Student: The target is the anaerobic ribonucleoside-triphosphate reductase-activating protein from Erysipelotrichaceae, or possibly one domain of it: MRYHNITKDDMLNGKGLRSVLWLAGCDHACPGCHNPITWSLQGGIEFDEEAKAELFASLDNDYIDGVTLSGGDPLNLHNRKDVTTLVKELKEKFPNKSVWVYTGYLYDDVKDLELMEYIDVLVDGKFIEAQLSPSIPWVGSSNQKVIDVKKTREADRIIVV

The starting design is an 86-residue minibinder: MSEEEKKLKELGKEIKEKYEGKVVDFDFILNEFEKLKEEHGLPDLTIRPRENPRGEKKLTVDLGEVKVVVQFKRVGDMGRVQVFIR

Structure prediction before any mutation:
Amino acid sequence: MRYHNITKDDMLNGKGLRSVLWLAGCDHACPGCHNPITWSLQGGIEFDEEAKAELFASLDNDYIDGVTLSGGDPLNLHNRKDVTTLVKELKEKFPNKSVWVYTGYLYDDVKDLELMEYIDVLVDGKFIEAQLSPSIPWVGSSNQKVIDVKKTREADRIIVV
Amino acid sequence: MSEEEKKLKELGKEIKEKYEGKVVDFDFILNEFEKLKEEHGLPDLTIRPRENPRGEKKLTVDLGEVKVVVQFKRVGDMGRVQVFIR
Repeated sequence: MRYHNITKDDMLNGKGLRSVLWLAGCDHACPGCHNPITWSLQGGIEFDEEAKAELFASLDNDYIDGVTLSGGDPLNLHNRKDVTTLVKELKEKFPNKSVWVYTGYLYDDVKDLELMEYIDVLVDGKFIEAQLSPSIPWVGSSNQKVIDVKKTREADRIIVV
Repeated sequence: MSEEEKKLKELGKEIKEKYEGKVVDFDFILNEFEKLKEEHGLPDLTIRPRENPRGEKKLTVDLGEVKVVVQFKRVGDMGRVQVFIR
């Protein structure tokens, strides 16, 4: 998989202070999307061992609450295998840090993926410009849900954070 | 904690008290931060502007054990301020 950036000390893309991995690849092509540069699967650079080492080093600080996967769509079909491997490694090395994933898919469309066992929060749904909601934390538009994945899987109904 | 670290913490608290939750222009808040750092006796402090791929801007100052982050959730051409101090 490919990525555009690893940003540090982010507090807008998940609870607390976080590192954010901005992955390449998105098929949604949402009108008014804030990151159209991230749509191409050929964009960015290879997420190699050096990139993984940078990400993991950024999480090795007591004031960092976790990691967020965003960008294009981390759950694009071309990203799913590599994202599954990454979130498994993240939970093995940092069991006390939260993993957040942003996706344009809906929870019901991705709930059976293996990676869902290793993420704490899914922010689902496409960005919808007509529903732009700057006052709602962690979402771009009001149709998106901030889903507690563990509680949702246990209850077999969507439980928001 | 050093005297400079204490000053930075107080600077961060003032920014948070005045601006957290408010929708402001980025250049305005950068100028305010530059002005207030001098008033708090930190004229040589480097304030680092950053922007993520979503276009969300932030100002970061890191000095020893103290870190101040001011981040902006985009509202049109302006941003809603959030402040982190450690």

How does it sit?

Tutor: It lays a sheet across the target's K8 to N13, where a strand runs into a loop. A binder loop reaches the target's W22, while the sheet extends to its Y63 and P134. Every structure and binding outcome here is computed, and none is measured.

Student: The first variant combines E56->D and R86->K. Binder E56 lies against target L12, hydrogen-bonds to N13 and sits near the like-charged D10, while R86 rests on target Y63. What's the likely effect?

Tutor: Likely a large loss in binding, with no reliable placement on the target. Both charges survive, so reach or shape may matter, but either mutation could be responsible.

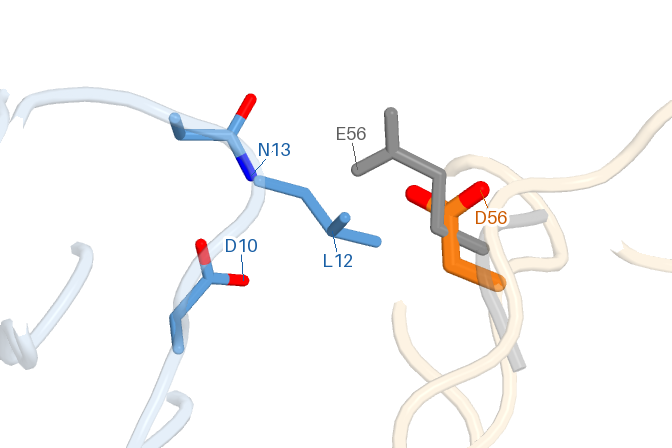
E56->D beside target D10, L12 and N13, with the old side chain gray, the new one orange and the target's residues blue. Here and below, any dashes link polar atoms that lie close in one sampled model; the text counts only contacts that most of the models share.

Student: Binder Q71, mid-sheet, touches target D10, M11 and L12, hydrogen-bonding to D10 and the M11 backbone. Would Q71->N help or hurt?

Tutor: Hurt, badly, in the prediction, which leaves the docking uncertain. In these surroundings, a shorter amide may fail to reach glutamine's partners.

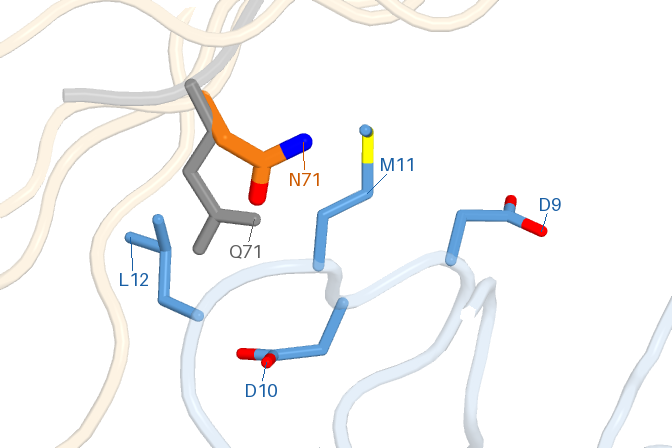
Q71->N with target D9, D10, M11 and L12.

Student: On the neighboring strand, binder K58 hydrogen-bonds to the backbone of target K8 and D9. Is K58->I an upgrade?

Tutor: No, it's predicted to be a sideways move, so the starting design stays. Isoleucine only grazes target T7 through D10. However, binder R50 picks up the K8 backbone and a salt bridge to D9, and V69 meets D9, which may offset the loss.

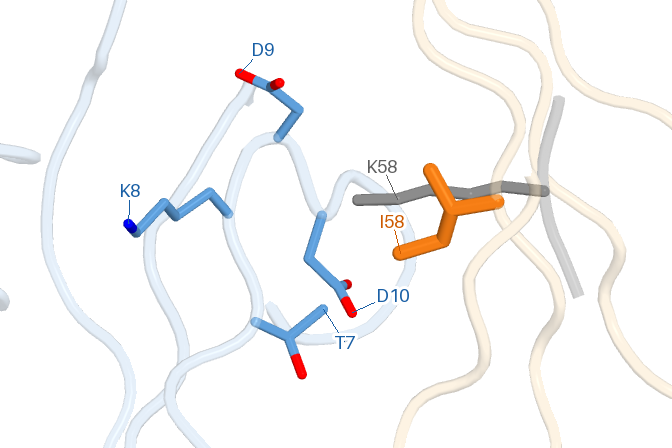
K58->I with target T7, K8, D9 and D10.

Student: Binder K67 leans on target Y63 and D9, forming a salt bridge with the latter. True or false: K67->F would favor binding.

Tutor: False; it's expected to disfavor binding, and the complex becomes uncertain. A ring could suit a tyrosine neighbor, but it cannot replace the charge pairing with D9.

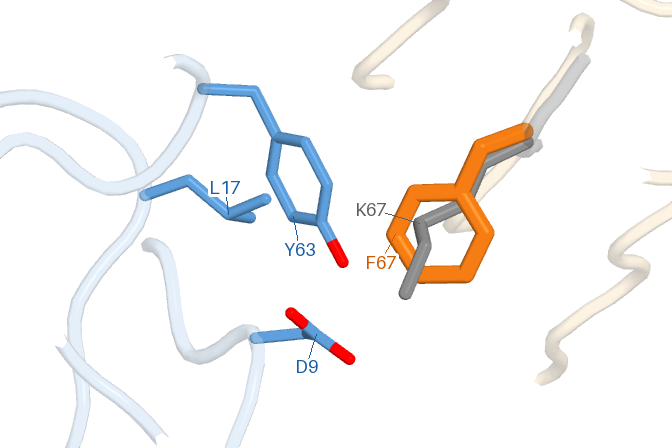
K67->F with target D9, L17 and Y63.

Student: Binder V69 sits in the sheet against target M11. How does V69->A look?

Tutor: Poor; predicted binding deteriorates sharply, and no dependable arrangement emerges. Alanine probably leaves a gap beside the hydrophobic methionine, and it also favors strands less than valine does.

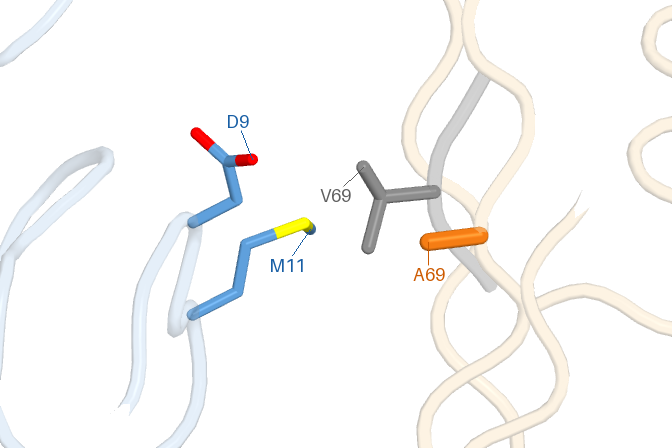
V69->A with target D9 and M11.

Student: In the binder's loop, R54 lies on target W22 and hydrogen-bonds to N13 and S70. Binder K73 touches target L12 and P134 and bonds to the backbone of P134, I136 and V139. What's the likely effect of R54->D with K73->M?

Tutor: Likely a large loss, with the binder's position unresolved. Each mutation removes a positive hydrogen-bond donor, a plausible cost, though this variant cannot separate them.

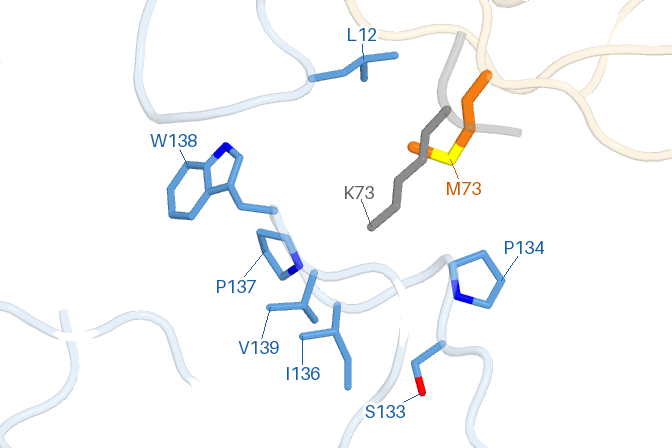
K73->M with target L12 and the loop from S133 to V139.

Student: Back to binder K58 and its bonds to the target's K8 and D9 backbone. Would K58->Y help or hurt?

Tutor: It's predicted to hurt greatly, leaving no trustworthy docking. Since isoleucine is tolerated, losing the charge alone is an unlikely explanation. The large, rigid ring may not fit.

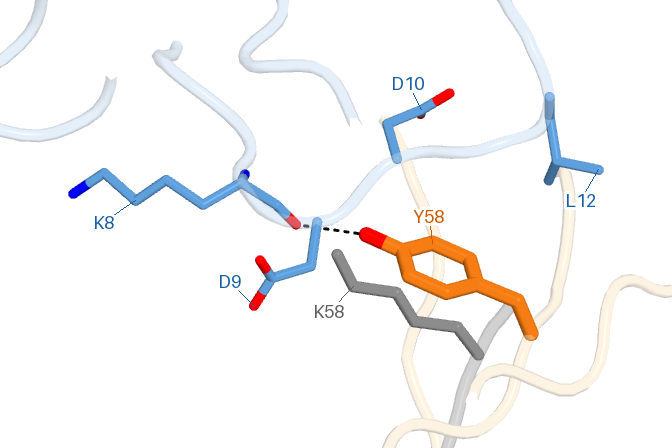
K58->Y with target K8, D9, D10 and L12.

Student: Binder V83, in the last strand, only brushes target M11. Is V83->M an upgrade?

Tutor: Yes, it's a predicted upgrade and becomes the current lead. Methionine hardly touches M11 either, though binder R86 gains a salt bridge to target D62. The effect may be indirect; the local contacts don't explain it.

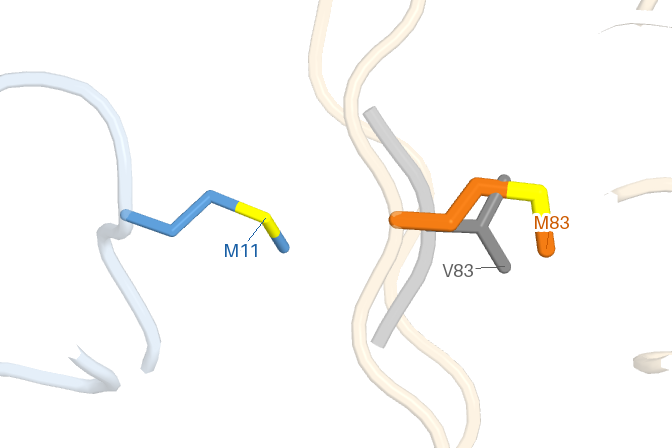
V83->M with target M11.

Student: Now K58->I and Q71->N together. In the current lead, K58 bonds to the target's K8 and D9 backbone, while Q71 touches L12 and bonds to D10 and the M11 backbone. True or false: the pair would favor binding.

Tutor: True, and by a large predicted margin. Both join M83 in the current lead. I58 settles against target D9 and D10, while N71 bonds to the D9 and M11 backbone and contacts M11 and L12. Binder R50 again engages K8 and D9, and P53 reaches target N5. Binder K67 loses its packing against D9, and the R86 bridge to D62 disappears.

Student: Yet neither mutation helps the starting design alone.

Tutor: Context appears to matter. Isoleucine may let the target's strand settle where the shorter amide can reach its backbone. M83 is also present now and could contribute, so no single mutation earns the credit.

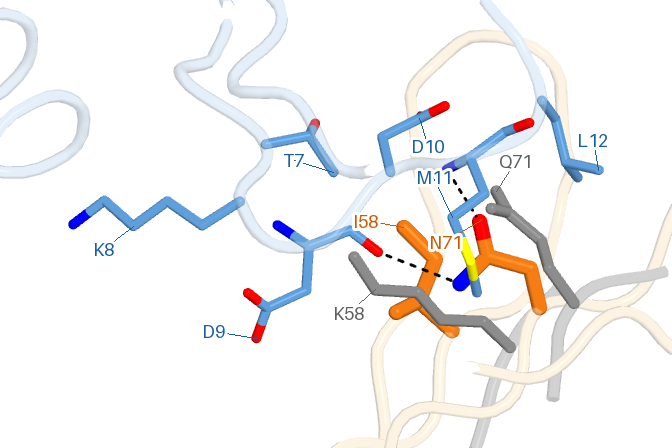
Q71->N and K58->I with target T7 through L12.

Student: Binder N71 now holds the target's D9 and M11 backbone, and R86 rests on target Y63. How does N71->I with R86->F look?

Tutor: Poor; modelled binding falls steeply and the placement is unreliable. Isoleucine's side chain cannot make those hydrogen bonds, a reasonable suspect, but the phenylalanine may share the blame.

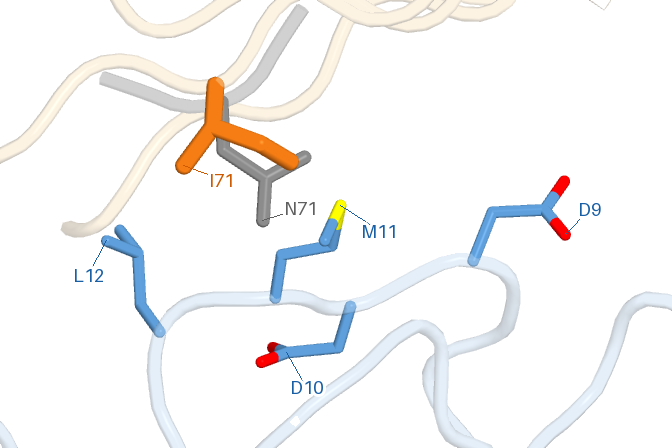
N71->I with target D9, D10, M11 and L12.

Student: Binder R54 bonds to target N13 and S70 and lies against W22 and H34. What's the likely effect of R54->K?

Tutor: Likely no real change, so the current lead stands. Lysine keeps N13 and W22, gives up S70 and H34, and touches N35. A long, positive donor seems sufficient.

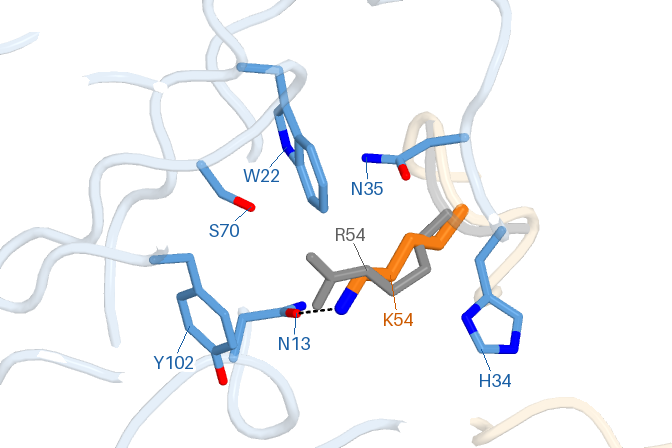
R54->K with target N13, W22, H34, N35, S70 and Y102.

Student: Just before that loop, binder N52 touches target T7 and W22 and hydrogen-bonds to D10. Would N52->Q help or hurt?

Tutor: Hurt, according to the prediction. Glutamine keeps T7 and W22 but loses the D10 bond. Binder E56 also loses its bond to N13, although it is no longer close to D10's like charge. The extra length probably misplaces the amide and shifts the loop.

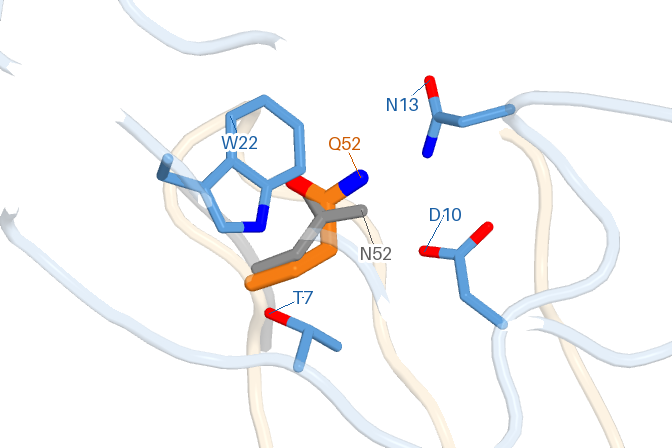
N52->Q with target T7, D10, N13 and W22.

Student: In the current lead, K73 touches target L12 and bonds to the P134 backbone. Is K73->E an upgrade?

Tutor: No, it's a major predicted downgrade. Glutamate finds no lasting contact with the target, and binder N52 loses its bond to D10. Lysine presumably donates to a backbone carbonyl, which a carboxylate cannot do.

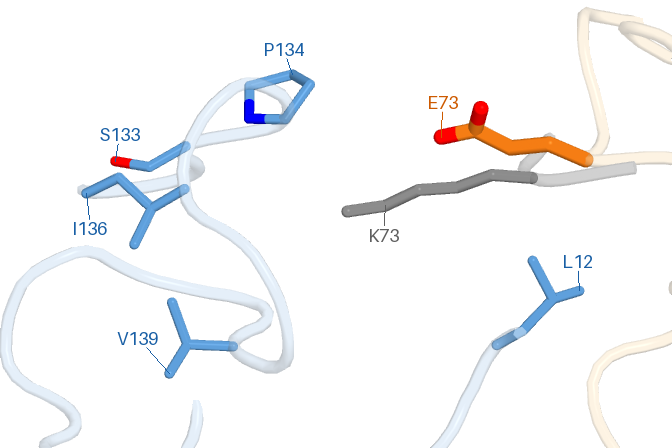
K73->E with target L12, S133, P134, I136 and V139.

Student: Binder F84, in the last strand, covers target M11, L17 and Y63. True or false: F84->W would favor binding.

Tutor: False; predicted binding is essentially unaffected, and phenylalanine stays. Tryptophan meets the same residues, suggesting that this patch has room for a bigger ring but doesn't reward it.

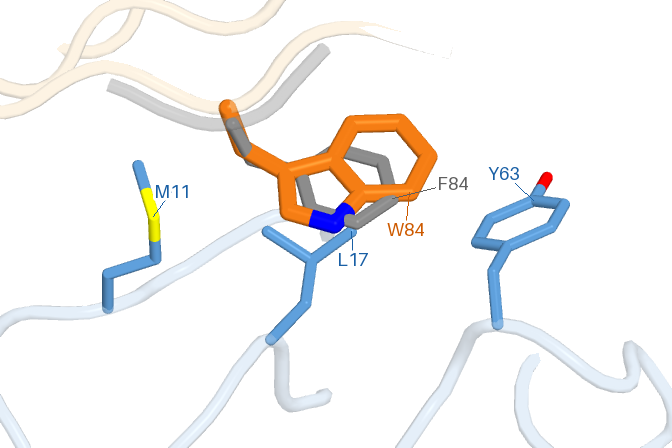
F84->W with target M11, L17 and Y63.

Student: Binder T60 hydrogen-bonds to target D9 from the sheet, and N71 bonds to the D9 and M11 backbone. How does T60->H with N71->M look?

Tutor: Poor; expected binding drops heavily, without a credible docked arrangement. Methionine lacks the amide and histidine may crowd D9, but their effects cannot be separated.

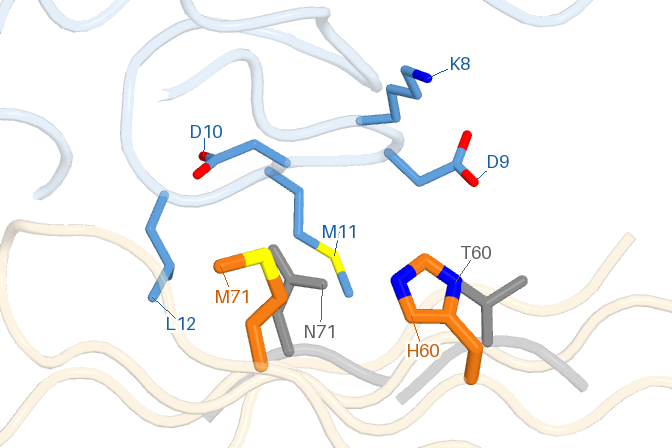
N71->M and T60->H with target K8 through L12.

Student: Which design comes out best overall?

Tutor: The one carrying K58->I, Q71->N and V83->M, with a confidently modelled interface and far better predicted binding than the start: MSEEEKKLKELGKEIKEKYEGKVVDFDFILNEFEKLKEEHGLPDLTIRPRENPRGEKILTVDLGEVKVVVNFKRVGDMGRVQMFIR

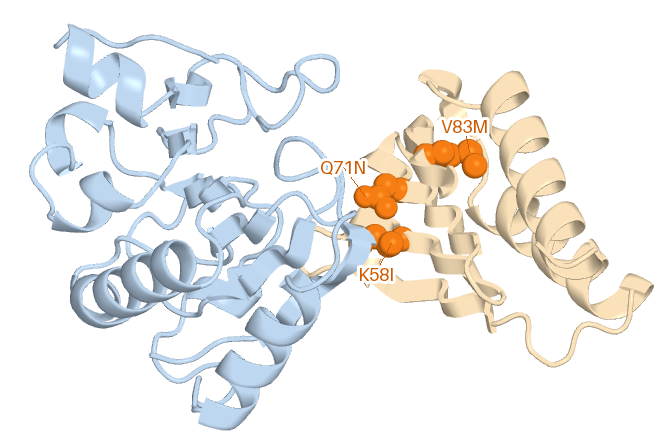
The whole final complex, with the target pale blue, the binder pale orange and side chains that differ from the start as orange spheres.

Student: So what does this target want from a binder?

Tutor: The predictions favor a close fit along the target's K8 to N13. On the binder, that means N71 bonding to the target backbone, accompanied by I58 and M83, with R50, T60 and K67 offering polar partners to target D9. Target M11 and its neighbors suit hydrophobic cover from V69 and either phenylalanine or tryptophan at 84. Near target W22, the favored residues are a short amide at 52 and arginine or lysine at 54, while lysine at 73 serves the P134 backbone.

The predictions argue against tyrosine at 58, phenylalanine at 67, alanine at 69, glutamine at 52, glutamate at 73, and asparagine at 71 without its accompanying mutations. Hydrophobic residues at 71 also look risky, though they appear only in paired mutations.